# Mutating a nanobody against a DUF4440 domain-containing protein

A lone tryptophan stands out in this site on a DUF4440 domain-containing protein from Actinomycetes. It lies in a loop, while helices and strands supply most of the remaining surface.

Target sequence: MYTVYMSVLNELLAVEKRLAHGSGDDYAEVLHDDALVIVPGAVLDRAQCIAAMNSSPGWDETAFSDTRLIETVHTATVAYTFTGRRDDATYSATLASTYLRRDGDWRLLVHQQTPR

Starting nanobody (VHH): QLQLVESGGGLVQAGGSLRLSCTASGSSGIMGWFRQGPGKEREFVAYINWNDGSTYYADSVKGRFTISRDNAKNTLYLQMNSLKSEDTAVYYCAAFRGFAGFLSVWGKGTRVTVSS

Structure prediction before any mutation:
Amino acid sequence: MYTVYMSVLNELLAVEKRLAHGSGDDYAEVLHDDALVIVPGAVLDRAQCIAAMNSSPGWDETAFSDTRLIETVHTATVAYTFTGRRDDATYSATLASTYLRRDGDWRLLVHQQTPR
Amino acid sequence: QLQLVESGGGLVQAGGSLRLSCTASGSSGIMGWFRQGPGKEREFVAYINWNDGSTYYADSVKGRFTISRDNAKNTLYLQMNSLKSEDTAVYYCAAFRGFAGFLSVWGKGTRVTVSS
């Protein structure tokens, strides 16, 4: 019932928050081998994403709101509004992440950011 | 604020060589080269992890193009050998770091024309 839905949503949001603040190692644990990370201007594969995150300057503050979940037997898509601040600059975007379920674990297959 | 300035583009005969430079006001993350040919989408060419120097190439340029860096000068290079007419494009330097597309930075581009 609603408890199962909220459990999956909370689990995937926790992964999303870990990735937003994490390093390349965090992505390496979560990314599917064939993953694509789509940002304005570029599509990064798994290796490129890991390398980019290894040089992350981080965020001073983040917010995750307007969350939505679409779940099938083998996949889940979480979408949300992301807002991040670093120093005196801010970024806001609609983010969507599609995970593939594999042996009880979720693997990130597609991540996409659409700037607001 | 990170800024990227490309140089070294020009007109070159097929089979020739050209070296592009990208001077950065700072360094971080994954840096690389992308290109956009006439009437085409922007496409990946090569990247380098600025910290450990590891590289990755698009299949279309493997063996012909070499990406490298000079940490002392904060400069990224692309050595292009055995140029073909299909390499004609505007070449962009880009830096990707961290989670969000806001942290990606692009140069204004330098034009390469390969004549037959």

All structures and changes in binding described here are predictions, not measurements. Each variant is made from and compared with the template, the best design so far. Numbering is sequential along each chain, and residues are the binder's unless assigned to the target.

## Threonine in place of Leu103

Does this mutation raise predicted binding?

It doesn't; it lowers it, and Leu103 stays. Neither design can be placed reliably on the target, so contacts offer no explanation.

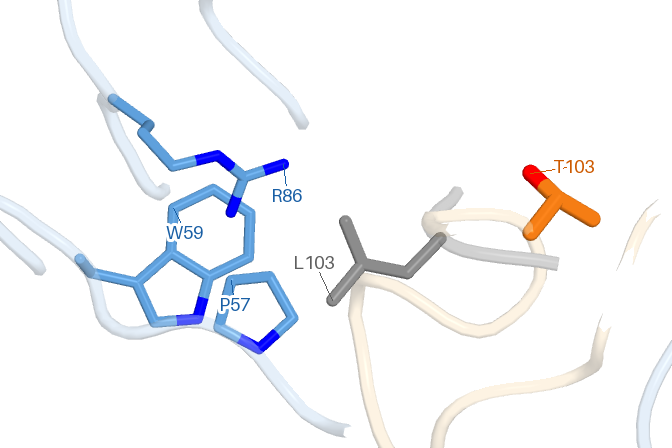
Threonine (orange) in place of Leu103 (gray), with target Pro57, Trp59 and Arg86 in blue. Each close-up shows one of several predicted models, with close polar atoms joined by dashes; the text goes by what most predictions agree on, which may be fewer bonds.

## Leucine in place of Ile30

What is the net effect of giving the template Leu30?

A net gain in predicted binding, making this the template. The previously uncertain binder now has a well-defined position, with Leu30 against target helix residues Gln48, Ala51 and Ala52. Leucine branches farther from the backbone than isoleucine, which may suit this shallow surface.

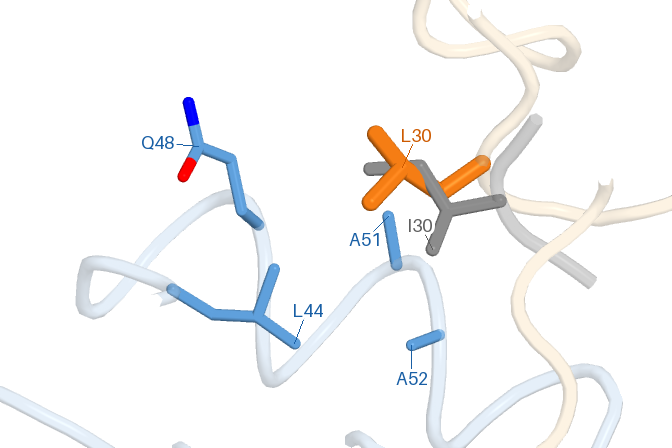
Leucine in place of Ile30, with target Leu44, Gln48, Ala51 and Ala52.

## Threonine in place of Leu103, with Leu30 present

Does Thr103 weaken or strengthen association in this setting?

It is predicted to weaken it, so Leu103 remains. Leucine rests against target Pro57, whereas threonine meets target Tyr91 as the binder shifts. Phe102 gains target Val39, but Leu30 loses target Ala51, suggesting an unfavorable trade.

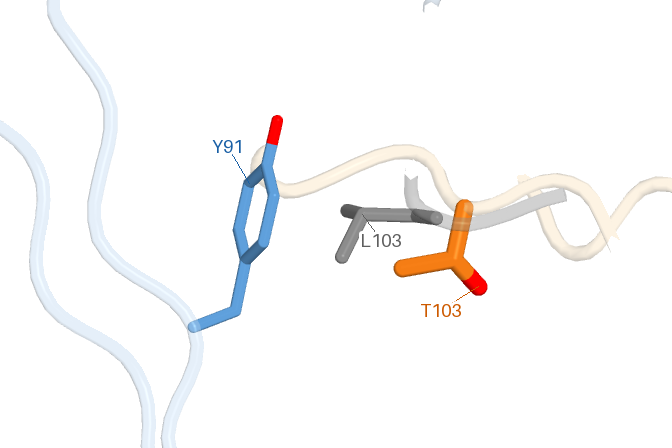
Threonine in place of Leu103, with target Tyr91 and the old binder superimposed on the new pose.

## Isoleucine in place of Gly29, methionine in place of Ala100

Is binding gained or reduced with Ile29 and Met100?

Greatly reduced, by prediction, and the template stands. Gly29 has a backbone hydrogen bond to target Ser55, and Ala100 nestles against target Trp59 and Tyr91. The variant has no dependable placement, perhaps because one or both side chains are too large.

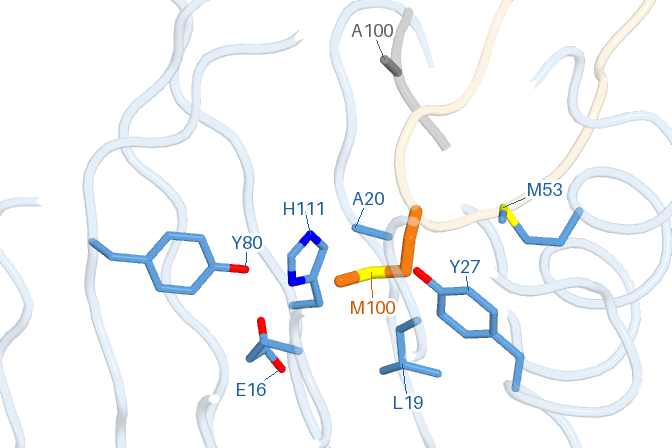
Methionine in place of Ala100, superimposed on the earlier pose, with target Leu19, Tyr27 and Met53.

## Leucine in place of Tyr47, glycine in place of Phe99

At a best estimate, does this pair strengthen, weaken or preserve binding?

It strengthens it, by the computed estimate, and both mutations are kept. Leu47 retains tyrosine's contact with target Gln48 but not target Leu44. Position 99 trades packing against target Ala20, Met53 and Leu95 for a backbone hydrogen bond to target Tyr27. The binder shifts, and the Gly98 backbone bonds to target Ser56. Removing the ring may let this loop, CDR3, settle closer, though neither mutation is tested alone.

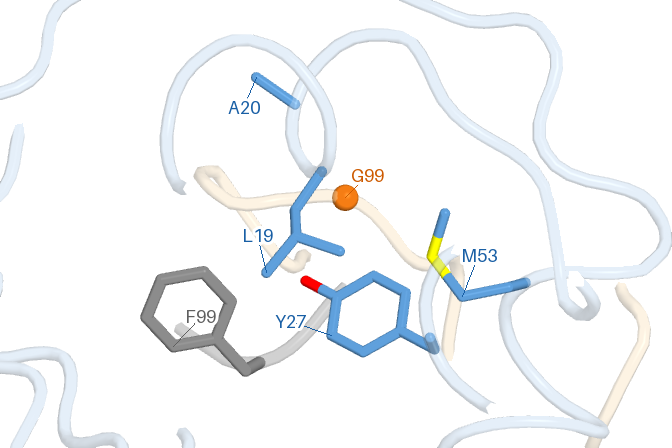
Glycine in place of Phe99, with target Ala20, Tyr27 and Met53 and the old binder superimposed on the new pose.

## Valine in place of Gly29, tyrosine in place of Ala100

How would you describe the impact of Val29 and Tyr100?

Strongly negative for predicted binding; neither is kept. Gly29 grazes target Ala51, Ala52 and Ser55, while Ala100 touches target Ala20 and bonds through its backbone to target His111 and Gln113. The variant's position is unresolved, again suggesting crowding.

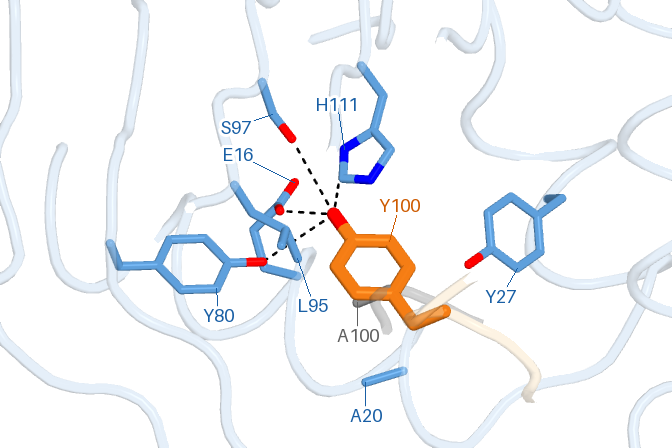
Tyrosine in place of Ala100, with target Ala20, Tyr27 and His111.

## Threonine in place of Gly101, leucine in place of Ser104

Do Thr101 and Leu104 raise binding?

They don't; predicted binding falls sharply, and the template stays. Gly101 skims several residues, including target Trp59 and Phe82, and threonine presses against the latter. Leu104 meets target Val39 but forfeits serine's hydrogen bond to the target Pro40 backbone. The binder shifts and Leu30 loses much of its packing, which may outweigh the additions.

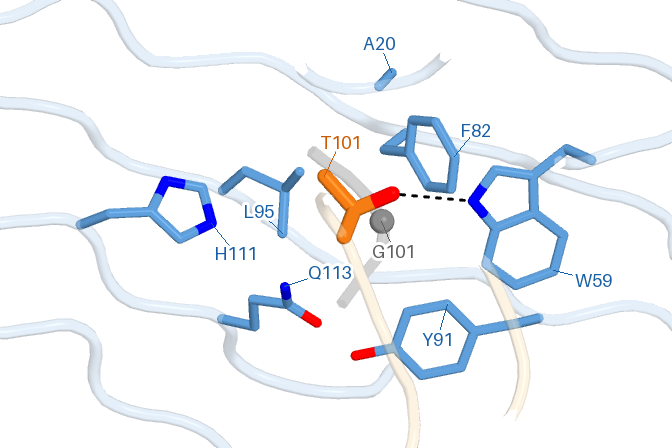
Threonine in place of Gly101, with target Trp59, Phe82 and Tyr91.

## Threonine in place of Leu30, proline in place of Gly99, valine in place of Leu103

What is the net effect of these three mutations?

A net loss in modelled binding, so none is retained. Pro99 preserves the backbone bond to target Tyr27, and Val103 still meets target Trp59 and Tyr91. Thr30 hydrogen-bonds to target Ala52 and Ser55 but gives up leucine's reach to target Leu44, Gln48 and Ala51, a plausible source of the loss.

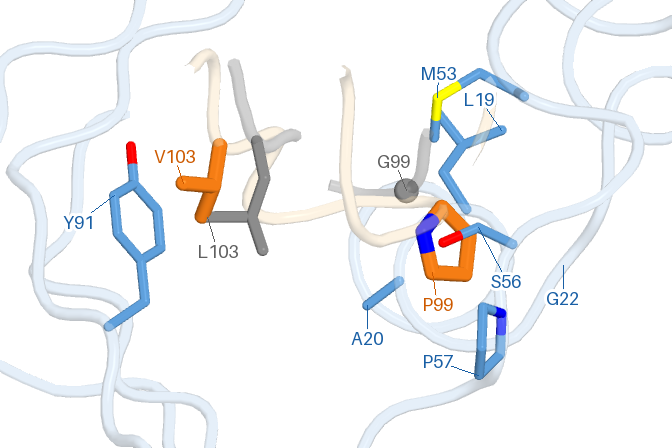
Proline in place of Gly99 and valine in place of Leu103, with target Ala20, Met53 and Tyr91.

## Alanine in place of Ser28, glycine in place of Ala100

Does this variant weaken or strengthen association?

It strengthens the predicted association and becomes the template. Position 28 only brushes target Ser55 either way. Gly100 exchanges alanine's packing against target Ala20 for a hydrogen bond between their backbones, keeping the bond to target Gln113 but not His111. Gly99 adds a backbone bond to target Ser56. Losing a methyl group may allow a closer approach.

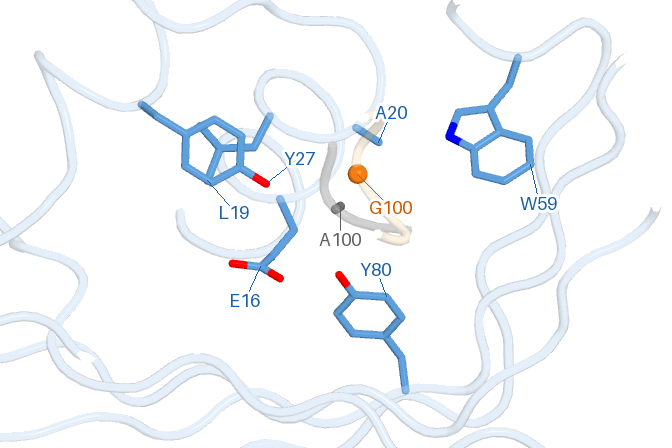
Glycine in place of Ala100, with target Ala20, Tyr27 and Trp59.

## Proline in place of Leu30, glycine in place of Asn51, phenylalanine in place of Leu103

Is binding gained or reduced with this combination?

Much reduced, as modelled, leaving the template unchanged. The binder moves, and Pro30 meets target Ser55 instead of leucine's broad patch. Gly51 loses a faint contact with target Asn54, while Phe103 keeps target Tyr91 but loses target Trp59. Poorer hydrophobic packing is a likely contributor.

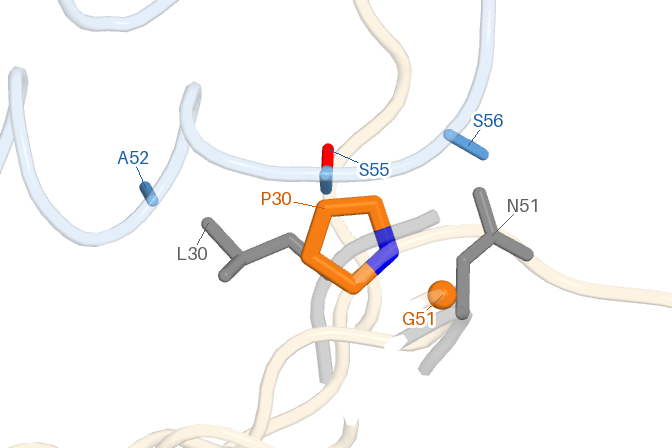
Proline in place of Leu30 and glycine in place of Asn51, with target Ala52, Ser55 and Ser56 and the old binder superimposed on the new pose.

## Leucine in place of Tyr56, isoleucine in place of Phe96, threonine in place of Leu103

Would you estimate that this variant strengthens, weakens or preserves binding?

It is predicted to strengthen it, and all three mutations carry forward. Leu56 loosens tyrosine's contact with target Gln48, and position 96 moves from target Val39 and Ala42 to target Leu44. Thr103 keeps leucine's contacts with target Trp59 and Tyr91 and adds a hydrogen bond to target Arg86, while Arg97 gains a salt bridge with target Asp87. Threonine alone fares worse in earlier templates, so its value may depend on its surroundings, or its companions may supply the gain.

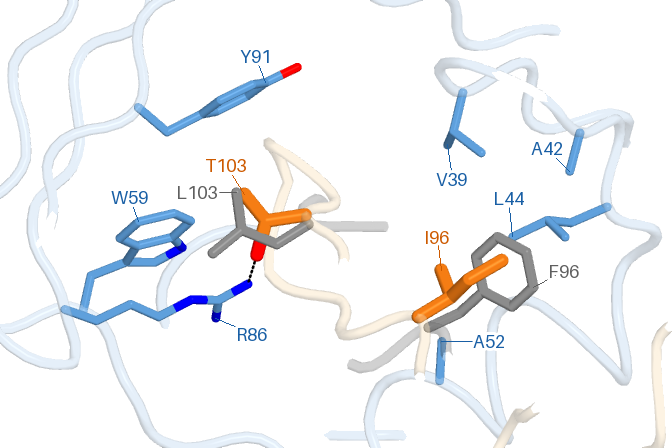
Threonine in place of Leu103 and isoleucine in place of Phe96, with target Leu44, Trp59, Arg86 and Tyr91.

## Threonine in place of Leu30, tyrosine in place of Arg97, valine in place of Thr103

What impact do Thr30, Tyr97 and Val103 have?

A very negative one on predicted binding; the template holds. The binder shifts, and Thr30 again trades packing for hydrogen bonds. Tyr97 lies against target Arg86 but cannot replace the salt bridge to target Asp87. Val103 keeps the aromatic contacts but lacks a hydroxyl to bond with target Arg86.

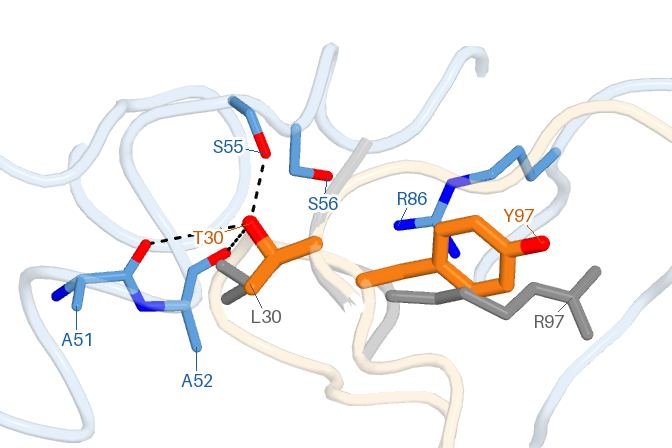
Threonine in place of Leu30 and tyrosine in place of Arg97, with target Ala52, Ser55 and Arg86 and the old binder superimposed on the new pose.

## Phenylalanine in place of Gly98, lysine in place of Gly99

Do Phe98 and Lys99 raise binding?

No, they lower predicted binding substantially and are dropped. Phe98 reaches target Tyr27, Val37 and Cys49 but loses glycine's backbone bonds to target Ala52 and Arg86. Lys99 keeps the bond to target Trp59 and adds contacts including target Ala20 and Met53. The bulk seems to displace the binder, as Leu30 leaves target Leu44 and Gln48.

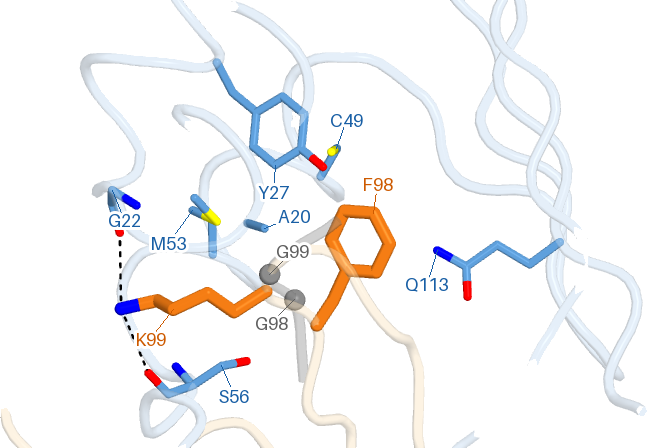
Phenylalanine in place of Gly98 and lysine in place of Gly99, with target Tyr27, Cys49 and Met53.

## Aspartate in place of Gly99, alanine in place of Gly100

What is the net effect of Asp99 and Ala100?

A large loss in computed binding, so both glycines stay. Their backbones bond to target Trp59, Tyr27 and His111, whereas the variant finds no convincing position. Burying a charge in a tight space may be costly.

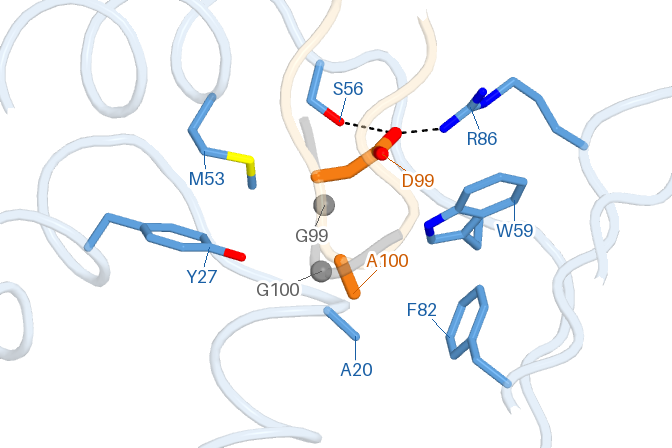
Aspartate in place of Gly99 and alanine in place of Gly100, with target Tyr27, Met53 and Trp59.

## Glutamine in place of Arg97, tyrosine in place of Gly99

Does this pair weaken or strengthen association?

It weakens the modelled association greatly, and the template remains. No reliable arrangement emerges. Neutral glutamine cannot reproduce arginine's salt bridge to target Asp87, and tyrosine may not fit where Gly99 bonds to target Trp59.

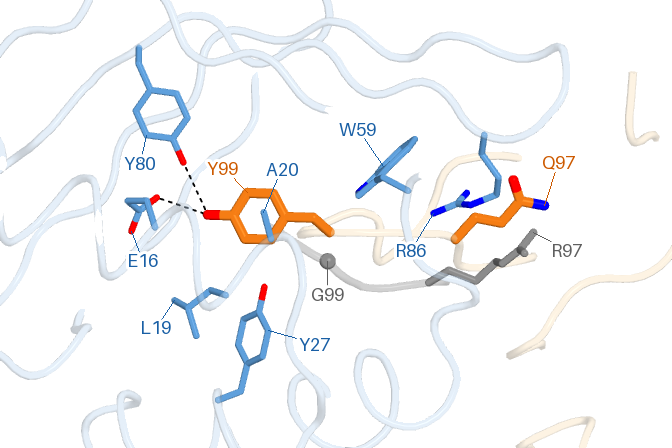
Glutamine in place of Arg97 and tyrosine in place of Gly99, with target Tyr27, Trp59 and Arg86.

## Glutamine in place of Ser27, valine in place of Arg97, isoleucine in place of Gly99

Is binding gained or reduced with these three?

Sharply reduced in the prediction, which leaves the binder's position uncertain; none is adopted. Ser27 merely grazes target Ser55, so the likelier causes are losing arginine's contacts with target Ser56, Pro57 and Asp87, or crowding position 99.

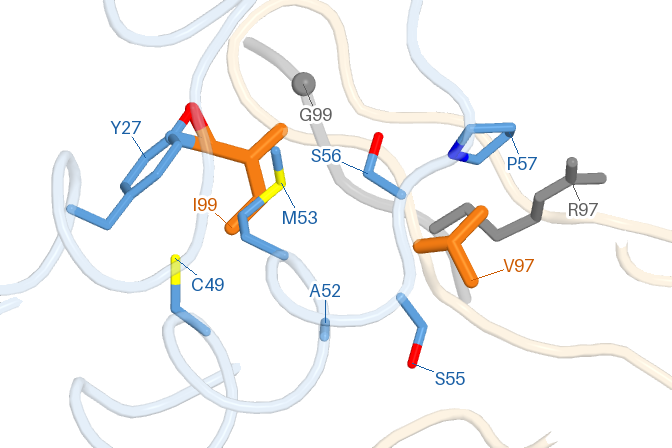
Valine in place of Arg97 and isoleucine in place of Gly99, with target Met53, Ser56 and Pro57.

## Tyrosine in place of Gly29, glycine in place of Arg97

By your best estimate, do Tyr29 and Gly97 strengthen, weaken or preserve binding?

They weaken it severely, by the computed estimate, and the template stands. The variant cannot be placed with confidence. Tyrosine may be too large where Gly29 skims target Ala51, and Gly97 has no side chain to pair with target Asp87.

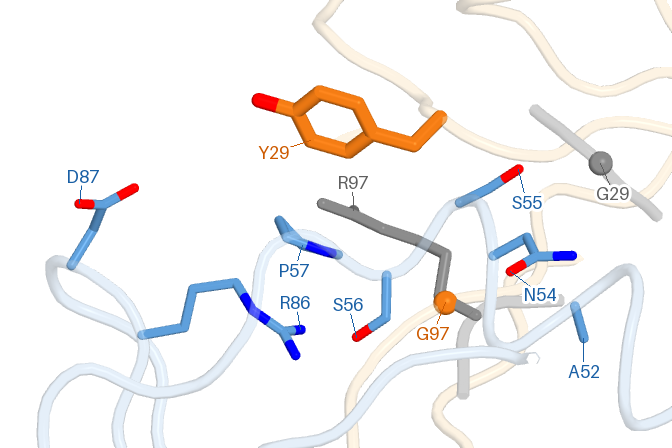
Tyrosine in place of Gly29 and glycine in place of Arg97, with target Ser55, Pro57 and Asp87.

## What does this target want from a binder?

The best design carries Ala28, Leu30, Leu47, Leu56, Ile96, Gly99, Gly100 and Thr103, and is predicted to bind far better than the start, with a confidently modelled interface.

Final sequence: QLQLVESGGGLVQAGGSLRLSCTASGSAGLMGWFRQGPGKEREFVALINWNDGSTLYADSVKGRFTISRDNAKNTLYLQMNSLKSEDTAVYYCAAIRGGGGFTSVWGKGTRVTVSS

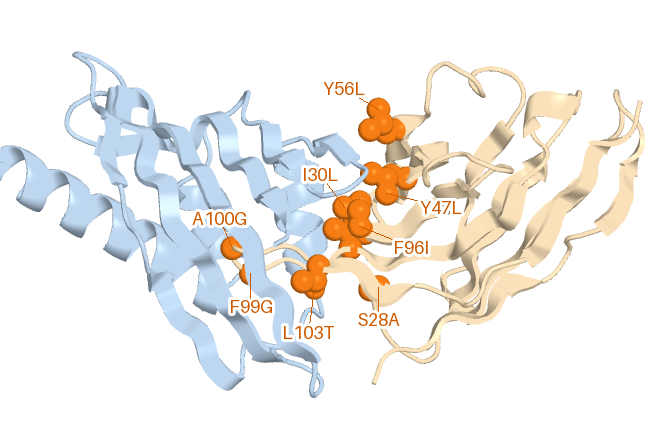
The final complex, with the target pale blue, the binder pale orange and side chains that differ from the start as orange spheres.

The predictions favor glycines at positions 98 to 100, whose backbones hydrogen-bond to target Tyr27, Ala52, Ser56, Trp59, Arg86 and His111. They also favor hydrophobic support: Leu30, the only gain isolated to one mutation, against the target helix, and Ile96 on target Leu44. Phe102, never varied, covers target Tyr27, Val37, Val39, Leu44, Cys49 and Ala52. Arg97 supplies a positive charge for target Asp87, and Thr103, in this setting, combines packing against target Trp59 and Tyr91 with a hydrogen bond to target Arg86.

The predictions disfavor bulk at positions 29 and 98 to 101, threonine or proline at 30, and replacing Arg97, although these warnings all come from combined mutations. Extra contacts seem to help little when they cost Leu30 its hold on the helix.